The target is AB hydrolase-1 domain-containing protein from Nectriaceae, and the binder is a minibinder of 78 residues.

Target sequence: MIVINVGYIPPTGNFDLDTVNKVTKEAYGYGIYEYWHFFTAEDSTGIMRQNLDSVYSVAFGDPYTWLENWTSPGGMREFITEGRTQPTLSYATPEHKADFVERFGKDDGFDAPSCWYKALAFGVQNEADKLVAEEAKTVKVPVLFWGGAQDFVCRPDAARPVIDAGFLLNIKSVTREGGHWALLEKPEEFGQDVLGWLQETSLAA

Starting binder sequence: SKLRFRPDRAYIFPFFGGGSKEVVEAFKELLKDPDKDLEDLVKDLIKFLKKAESGFFSRLSLSFRSDDGNDLTIIVNF

Predicted starting complex, target first:
Amino acid sequence: MIVINVGYIPPTGNFDLDTVNKVTKEAYGYGIYEYWHFFTAEDSTGIMRQNLDSVYSVAFGDPYTWLENWTSPGGMREFITEGRTQPTLSYATPEHKADFVERFGKDDGFDAPSCWYKALAFGVQNEADKLVAEEAKTVKVPVLFWGGAQDFVCRPDAARPVIDAGFLLNIKSVTREGGHWALLEKPEEFGQDVLGWLQETSLAA
Amino acid sequence: SKLRFRPDRAYIFPFFGGGSKEVVEAFKELLKDPDKDLEDLVKDLIKFLKKAESGFFSRLSLSFRSDDGNDLTIIVNF
């Protein structure tokens, strides 16, 4: 199993957004999911639809801008509502932006993408996760985690509590320089790491 | 050892508001030859993931079966 950016999240049925932000604030100095408060607000999909250039640049800008705009209380709402823009990384070509606009440029373009965050934040996913048998929560197959060192929302070190709790029996973690979109920054390194891991795992079988 | 992975189950959450033509074509290319060798699979996977960069996919799950009966599952959150 290969997991990119987001590690394995066990279906414990106890996810709470404010708890995650409090615990991560104490551990790291910021709440990793502070931007979820914006994505789950009733007005956010309209605000994002009216400010596509702002949404694009807040997502594909320098990884360190995520500390102010994604992981600070109200930071994303302020950036997008004010229609701010910022420089984007080299993978963010005019073609890449045209694809983004084609996907999200419809009047309801952010309605369905936000539902994933709402399902978790409002407890809907927790009720489904409580139905998972305890023995099914442990991943027994070989896992590769691949992530960016400057991913401040999907931190590579978030796997440690999950491993220590016994939910991941066989994991290799690879961390490369880059943000949340480290695959777009380092596609050749991603390919070499995945190919090397697949060859290593097949030889072990 | 030459592992060949073929699509046993491929599954994408659809883009609400329509997927881009380039994402749809990259997805079709990834599935075009179910008997790809491992190097070609990784190359085509990179092409697909480069096109699927929206950050609002809740989950991407791709499942492939090797010649020795092992499953490869790839999970990406955007």

No laboratory measurement enters this account: the structures, and the effects of mutations on binding, are all computational predictions.

Variant 1: Leu38→Tyr, Lys50→Ala, Leu72→Trp, Thr73→Arg

The first variant carries Leu38→Tyr and Lys50→Ala on the binder's second helix, with Leu72→Trp and Thr73→Arg on its last strand. Compared with the starting design, it is disfavored by the calculation, so the start remains the best design so far. There, Leu38 packs against the target's Leu195 and Leu198, Lys50 against its Leu184 and Pro187, and Leu72 against its Ile2 and Leu198, while the backbone of Thr73 pairs with that of target Ile2. The variant cannot be placed reliably on the target, so no replacement contacts can be read. The bulkier side chains may fit poorly at this apolar surface, but the four mutations are not separated.

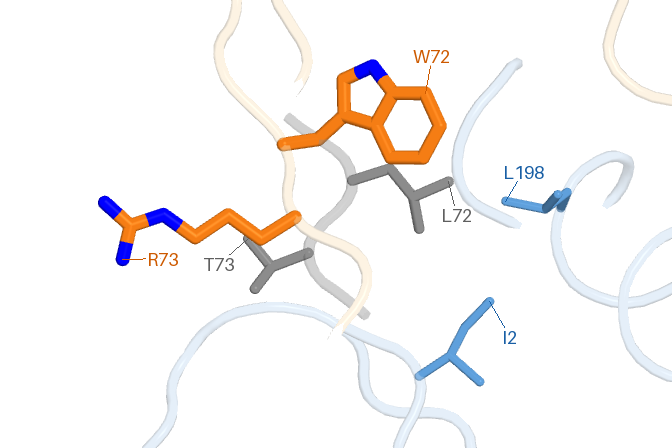
Close-up of Leu72→Trp and Thr73→Arg, with the old side chains in gray, the new ones in orange and target residues Ile2 and Leu198 in blue. In every panel, a dashed line is a polar contact in that particular model; the text follows the consensus of the predictions, so the two can differ.

Variant 2: Phe15→Ile, Ser54→Asp, Ile74→Arg, Ile75→Leu

Two loop mutations, Phe15→Ile and Ser54→Asp, are combined with two on the last strand, Ile74→Arg and Ile75→Leu. The modelled interaction becomes far weaker than that of the best design so far, and the variant is dropped. Before the change, binder Phe15 packs on target Phe104, Ser54 lies near Arg103 and Phe104, Ile74 covers Ile2, and Ile75 packs on Met1 while its backbone pairs with Ile2 and Ile4. Afterwards the predicted placement is too uncertain to interpret. One plausible contributor is Arg74, which would set a charge against apolar Ile2, though the group as a whole carries the result.

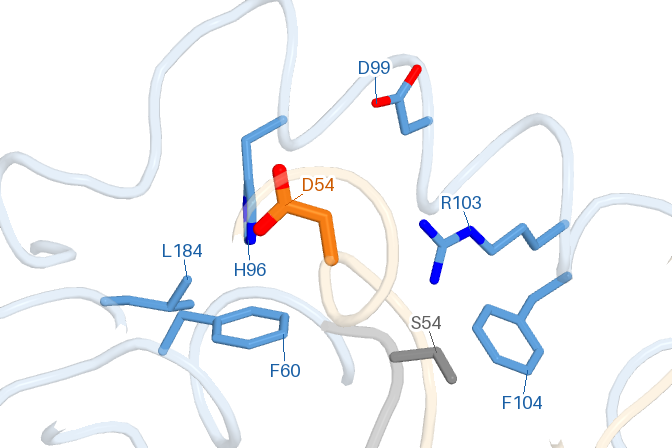
Close-up of Ser54→Asp, the variant laid onto the earlier design's pose, with target residues Phe60, His96, Asp99, Arg103, Phe104 and Leu184.

Variant 3: Leu3→His

Leu3→His, on the binder's first strand, leaves the prediction essentially unchanged, and the best design so far is kept. Leu3 has no lasting contact with the target. His3 does: it packs on target Leu203, Ala204 and Ala205, and its side chain hydrogen-bonds to the backbone of Leu203 and Ala205. These added contacts bring no predicted gain; perhaps the polar ring gives up about as much contact with water as it recovers.

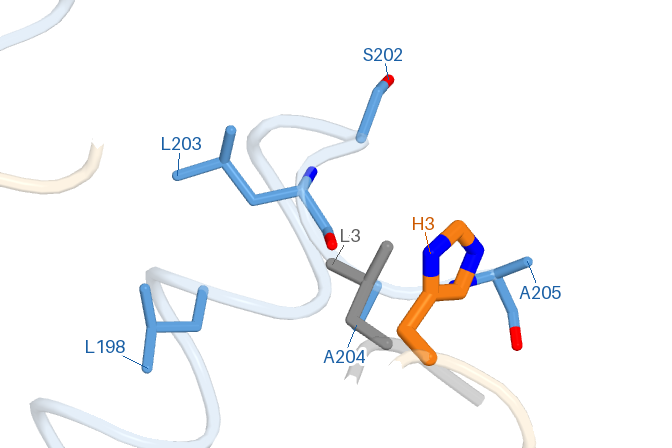
Close-up of Leu3→His, with target residues Leu198, Ser202, Leu203, Ala204 and Ala205.

Variant 4: Phe57→Met

With Phe57→Met, on the third strand, the modelled interaction gets stronger, and this variant becomes the best design so far. Phe57 makes no steady contact with the target, whereas Met57 packs on target Phe39, Pro113 and Tyr117. Binder Pro14 also settles against the target's Ala112 and Pro113. A likely reason is that methionine, apolar but more flexible than phenylalanine, adapts better to this mostly apolar patch.

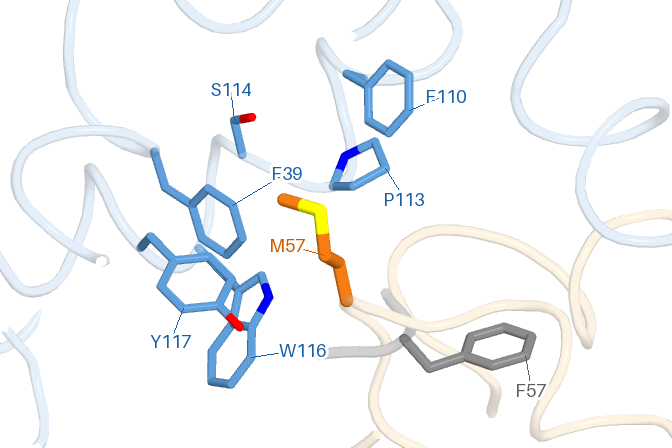
Close-up of Phe57→Met, the old binder laid onto the new pose, with target residues Phe39, Phe110, Pro113, Ser114, Trp116 and Tyr117.

Variant 5: Leu38→Val, Glu53→Lys, Asn70→Leu

Here Leu38→Val and Glu53→Lys, both on the second helix, join Asn70→Leu on the last strand. The calculation disfavors the combination against the best design so far, which stays in place. Val38 still reaches target Leu195 and Leu198. Lys53 keeps Glu53's packing on Trp181, Leu183 and Leu184 and adds a backbone hydrogen bond to His96, while Leu70 only grazes Ser202. Elsewhere, Pro14 loses Ala112 and Pro113, and the backbone of Asn77 loses its hydrogen bond to Asn5. Those losses may matter, but the contacts do not show which mutation is responsible.

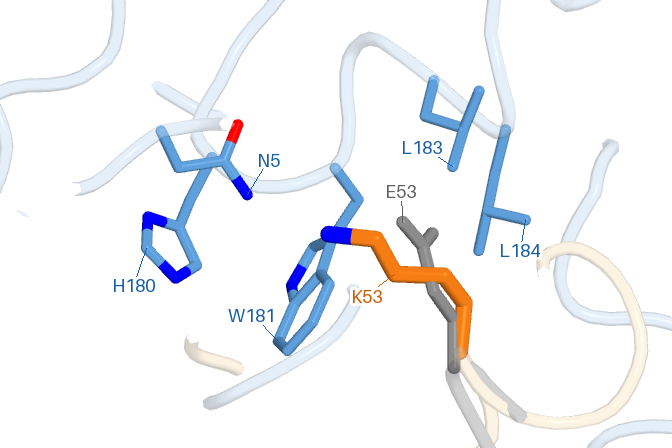
Close-up of Glu53→Lys, with target residues Asn5, His180, Trp181, Leu183 and Leu184.

Variant 6: Gly55→Phe

Gly55→Phe, in the loop after the second helix, makes no clear difference to the prediction, so the best design so far is unchanged. Gly55 sits at the edge of target Phe104; Phe55 instead packs on Arg103. Neighboring Phe56 loses its contact with Phe110, which may offset what the new ring gains.

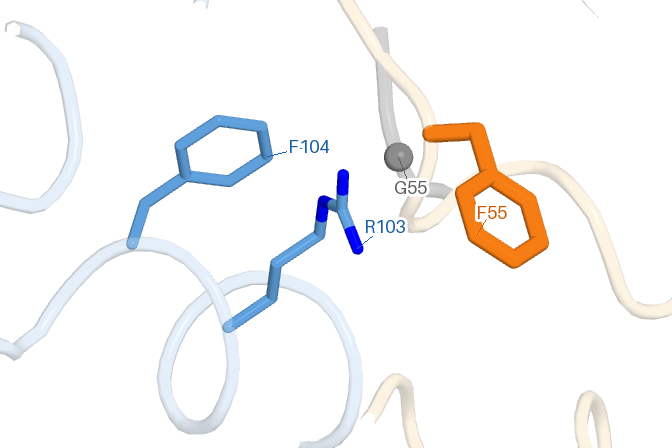
Close-up of Gly55→Phe, with target residues Arg103 and Phe104.

Variant 7: Phe16→Asp, Phe56→Pro, Ile74→Val, Val76→Ala

Two loop mutations, Phe16→Asp and Phe56→Pro, are joined by two trims on the last strand, Ile74→Val and Val76→Ala. Together they are favored by the calculation, and the variant becomes the best design so far. Phe16 has no steady partner, while Asp16 comes near target Lys106, whose charge is opposite. Phe56 touches seven target residues, Val55, Ala59, Trp70, Phe100, Phe104, Phe110 and Trp181; Pro56 retains only Ala59 and Trp181. Val74 and Ala76 keep their contacts with Ile2 and Ile4. The backbones of Ala52 and Glu53 gain hydrogen bonds to Arg103 and His96. The improvement belongs to the set, not to any one member.

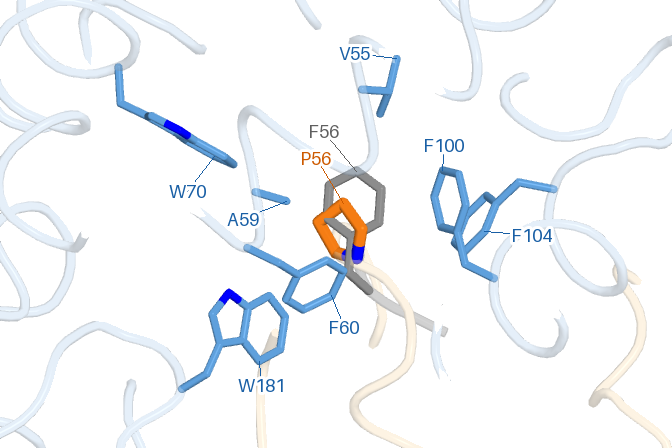
Close-up of Phe56→Pro, with target residues Val55, Ala59, Phe60, Trp70, Phe100, Phe104 and Trp181.

Variant 8: Pro56→Phe

Pro56→Phe restores the earlier loop residue by itself. The prediction barely moves, and the best design so far keeps Pro56. Phe56 recovers packing on all seven target residues, but the backbone hydrogen bond from Glu53 to target His96 disappears. That exchange could explain the balance. In this setting, at least, the large aromatic ring has no predicted advantage over proline.

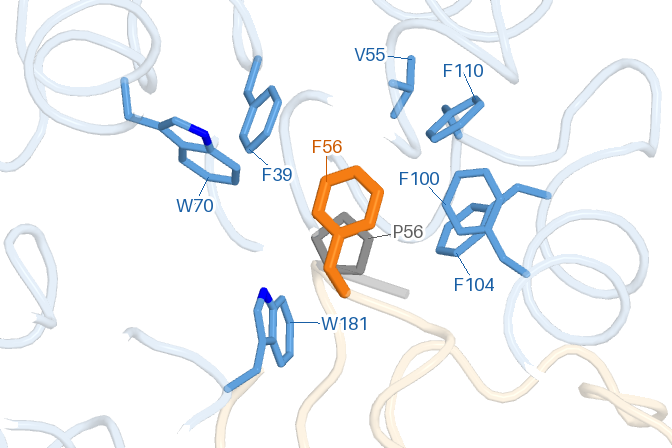
Close-up of Pro56→Phe, with target residues Phe39, Val55, Trp70, Phe100, Phe104, Phe110 and Trp181.

Variant 9: Gly55→Tyr

Gly55→Tyr puts a different aromatic residue in the same loop, and the modelled interaction stays level with the best design so far, which is retained. Tyr55 packs on target Asp99 and Arg103, and Pro56 gains Phe60 and Phe100. In return, three hydrogen bonds to Arg103 are lost, from the backbone of Ala52 and the side chains of Ser54 and Ser58. New packing probably pays for lost polar contacts without exceeding them.

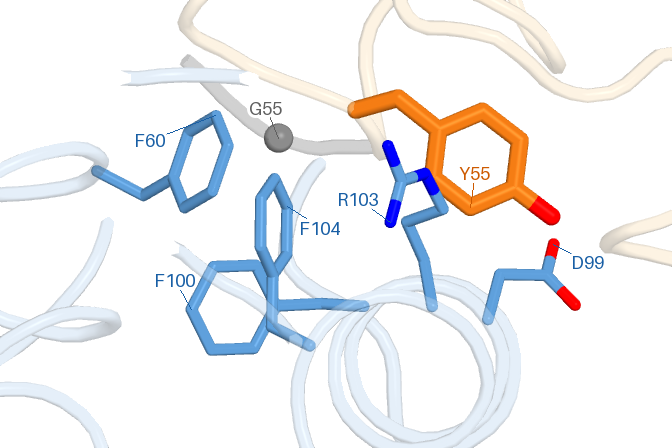
Close-up of Gly55→Tyr, with target residues Phe60, Asp99, Phe100, Arg103 and Phe104.

Variant 10: Lys51→Tyr

On the second helix, Lys51→Tyr is favored by the calculation and is carried forward as the best design so far. Lys51 makes only slight contact with target Asp99 and Arg103. Tyr51 packs on both, and its backbone hydrogen-bonds to Arg103. The gain plausibly comes from replacing a positive charge beside Arg103 with a neutral aromatic ring that can lie against it. It outweighs small losses elsewhere, where Val42 and Leu45 each give up one contact.

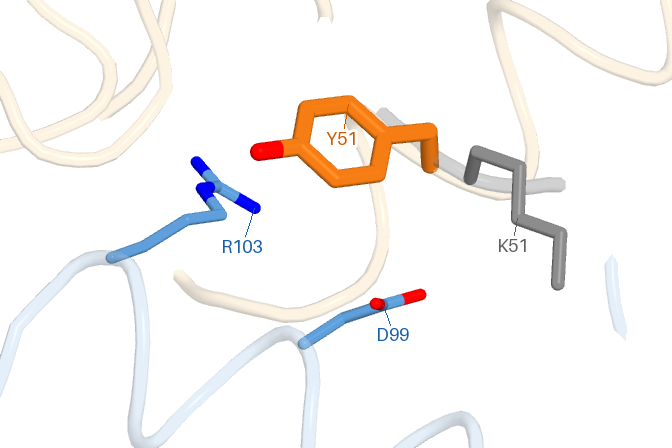
Close-up of Lys51→Tyr, with target residues Asp99 and Arg103.

Variant 11: Glu53→Ala, Arg59→Lys, Asn77→Asp

Glu53→Ala on the second helix, Arg59→Lys on the third strand and Asn77→Asp on the last strand are made together. The modelled interaction gets stronger, and this becomes the best design so far. Ala53 preserves both the backbone hydrogen bond to target His96 and the packing on Trp181 and Leu184, and Lys59 still packs on Trp116. At position 77, a backbone hydrogen bond to Asn5 gives way to backbone pairing with Ile4, while packing on Val6 persists. Removing the charge at 53 beside apolar residues may help, but the three effects are not isolated.

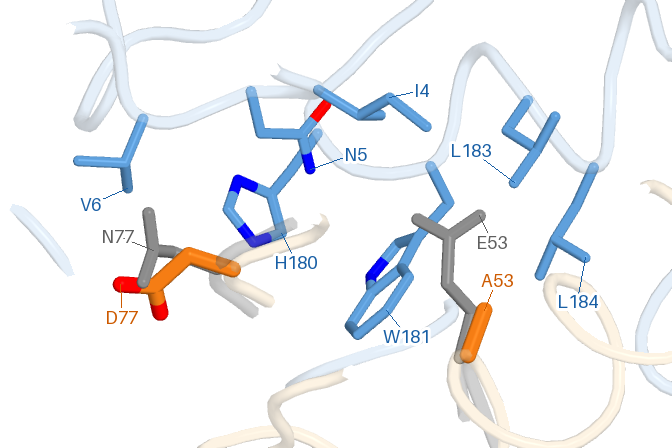
Close-up of Glu53→Ala and Asn77→Asp, with target residues Ile4, Asn5, Val6, His180, Trp181, Leu183 and Leu184.

Variant 12: Pro14→Gly

Pro14→Gly, in the loop before the first helix, is disfavored by the calculation, and the best design so far keeps its proline. Pro14 packs on target Phe104 and Pro113. Gly14 has no side chain to do so, though its backbone gains a hydrogen bond to Arg103. Losing apolar contact is the likeliest cost, and the new hydrogen bond does not appear to repay it.

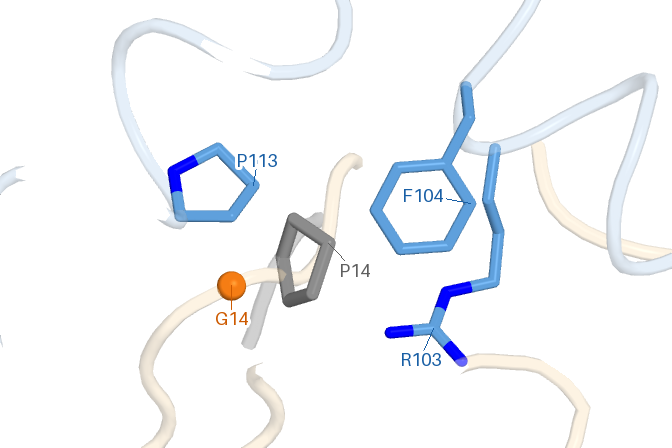
Close-up of Pro14→Gly, with target residues Arg103, Phe104 and Pro113.

Variant 13: Pro14→Gly, Gly18→Glu, Gly19→Asn

Pro14→Gly returns alongside Gly18→Glu and Gly19→Asn, at the start of the first helix. The modelled interaction is weaker than in the best design so far, which remains in place. Gly14 again lacks proline's packing. Glu18 moves from the vicinity of target Glu102 to that of Lys106, and Asn19 trades a backbone hydrogen bond to Glu102 for a side-chain one to the backbone of Arg103. Binder Glu22 now lies close to Glu102, a like-charge pairing. The result fits the loss of Pro14, without excluding a share from the other two.

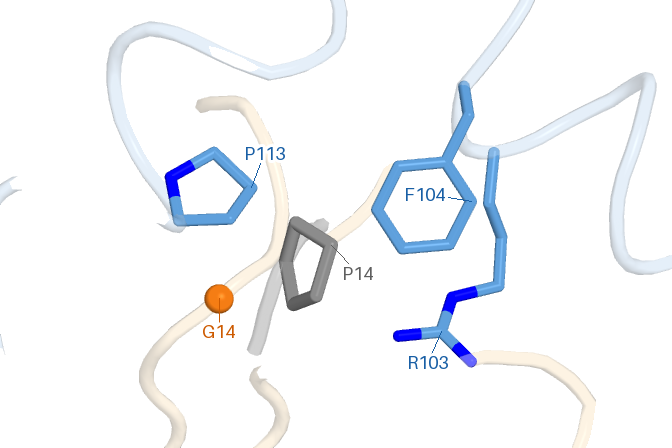
Close-up of Pro14→Gly in the triple variant, with target residues Arg103, Phe104 and Pro113.

Variant 14: Gly19→Asn

Gly19→Asn alone has no appreciable predicted effect, and the best design so far stands. The backbone hydrogen bond from position 19 to target Glu102 is present before and after. Since the contact uses the backbone, the added polar side chain apparently changes little.

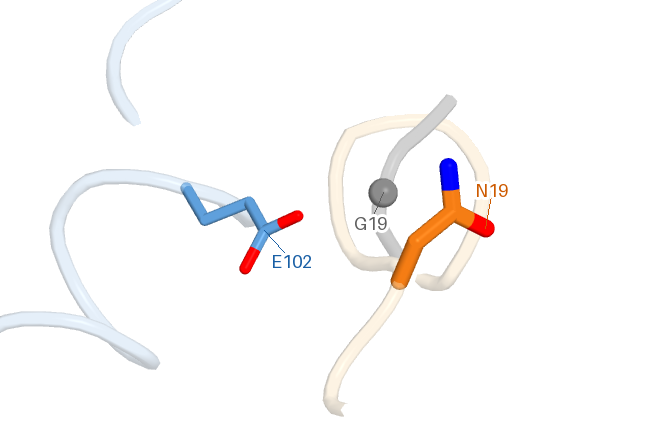
Close-up of Gly19→Asn, with target residue Glu102.

Variant 15: Pro14→Gly, Phe15→Leu, Ile46→Thr

Pro14→Gly and Phe15→Leu in the loop are combined with Ile46→Thr on the second helix. The set is disfavored relative to the best design so far and is not kept. Leu15 gains packing on target Arg103, and Thr46 touches Pro187 as well as Phe190. However, Pro14's packing is gone, Leu49 loses Ile4, and Tyr51 loses Asp99 and Arg103. Threonine is also more polar than isoleucine, which may suit this apolar surface less well; the combination leaves its share open.

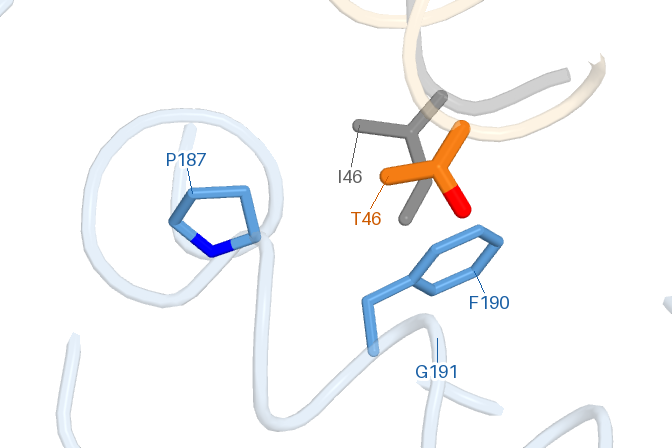
Close-up of Ile46→Thr, with target residues Pro187, Phe190 and Gly191.

Variant 16: Gly18→Glu

Gly18→Glu alone gives a prediction on a par with the best design so far, which is unchanged. Both residues lie at the fringe of target Glu102, and binder Phe13 loses its packing on Trp116. A like charge near Glu102 offers no evident benefit, but the contact is perhaps too slight to cost much.

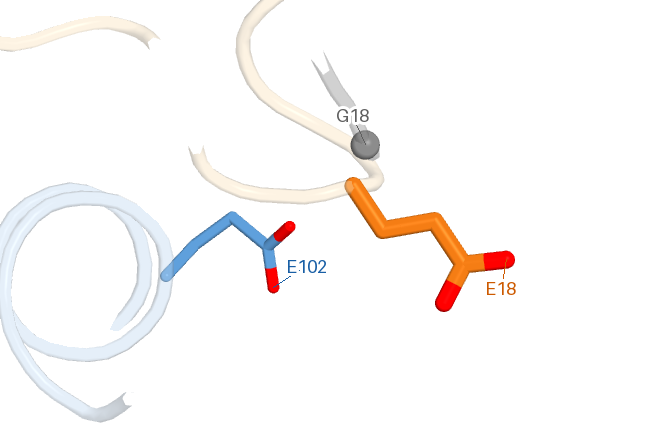
Close-up of Gly18→Glu, with target residue Glu102.

Variant 17: Asn70→Arg

Asn70→Arg, on the last strand, neither strengthens nor weakens the modelled interaction noticeably, and the best design so far keeps asparagine. Both residues pack on target Leu203. The Arg70 side chain adds hydrogen bonds to the backbone of Thr201 and Ser202, yet no net gain follows, perhaps because the charged group must give up water to make them.

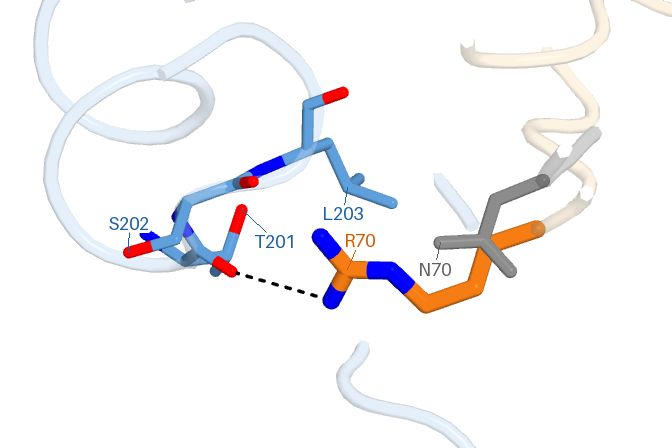
Close-up of Asn70→Arg, with target residues Thr201, Ser202 and Leu203.

Variant 18: Pro14→Gly, Phe15→Leu, Lys50→Glu

The loop pair Pro14→Gly and Phe15→Leu appears once more, now with Lys50→Glu on the second helix. The calculation places this variant level with the best design so far, which is retained. Gly14 forms its backbone hydrogen bond to target Arg103, Leu15 only skims that residue, and Glu50 keeps Leu184 but loses Pro187. Pro14→Gly alone is unfavorable, so its companions may compensate here; the contacts do not show how.

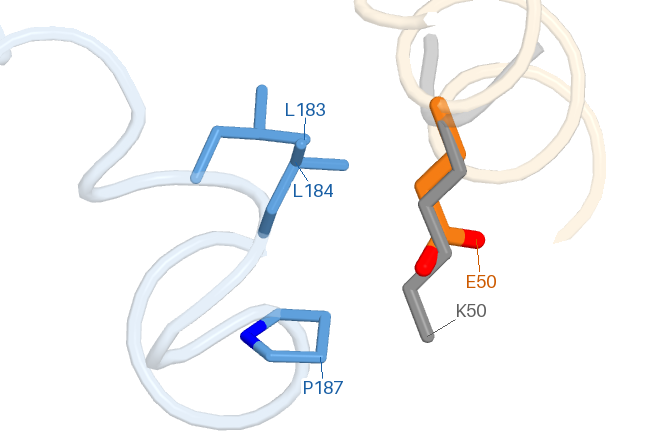
Close-up of Lys50→Glu, with target residues Leu183, Leu184 and Pro187.

What this target wants from a binder

The overall best is the design reached at variant 11, predicted to bind far more strongly than the start. It combines Phe16→Asp, Lys51→Tyr, Glu53→Ala, Phe56→Pro, Phe57→Met, Arg59→Lys, Ile74→Val, Val76→Ala and Asn77→Asp.

Final binder sequence: SKLRFRPDRAYIFPFDGGGSKEVVEAFKELLKDPDKDLEDLVKDLIKFLKYAASGPMSKLSLSFRSDDGNDLTVIADF

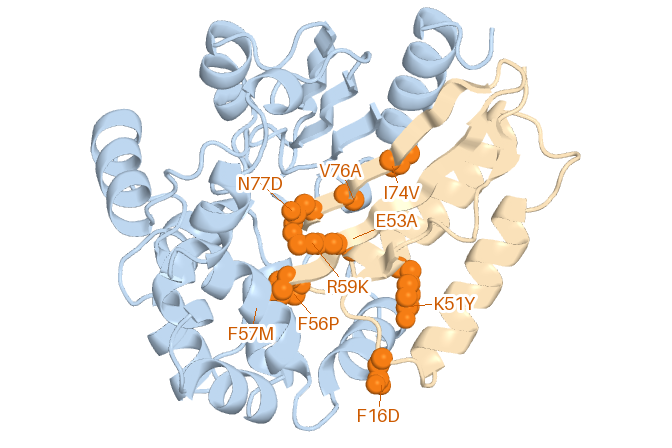
The whole final complex, with the target in pale blue, the binder in pale orange and the side chains that differ from the start as orange spheres.

The predictions favor an apolar face on the binder's second helix: Leu38, Val42, Ile46 and Leu49 cover target residues including Leu183, Phe190, Val194, Leu195 and Leu198. Mutations at 38 and 46 appear only in unfavorable groups, so caution there is sensible but not proven. On the last strand, the backbones of Thr73, Ile75 and Asp77 pair with target Ile2 and Ile4, while small apolar residues suffice at 74 and 76. Arginine at 74 is best avoided, although it was tried only in a group.

The clearest single-site lessons are methionine at 57, against Phe39, Pro113, Ser114 and Tyr117, and tyrosine at 51, against Asp99 and Arg103. Proline at 14 is preferred to glycine for its packing on Phe104 and Pro113, though one combination offsets its loss. Asp16 forms a modelled salt bridge with Lys106, a sensible charge match whose separate value is untested. Alanine is adequate at 53, where the backbone makes the hydrogen bond to His96.

Positions 3, 18, 19, 55, 56 and 70 tolerate the single mutations tried without a clear predicted change. Several of those mutations add contacts, so a new contact alone is a poor guide: what matters is whether it costs others already in place.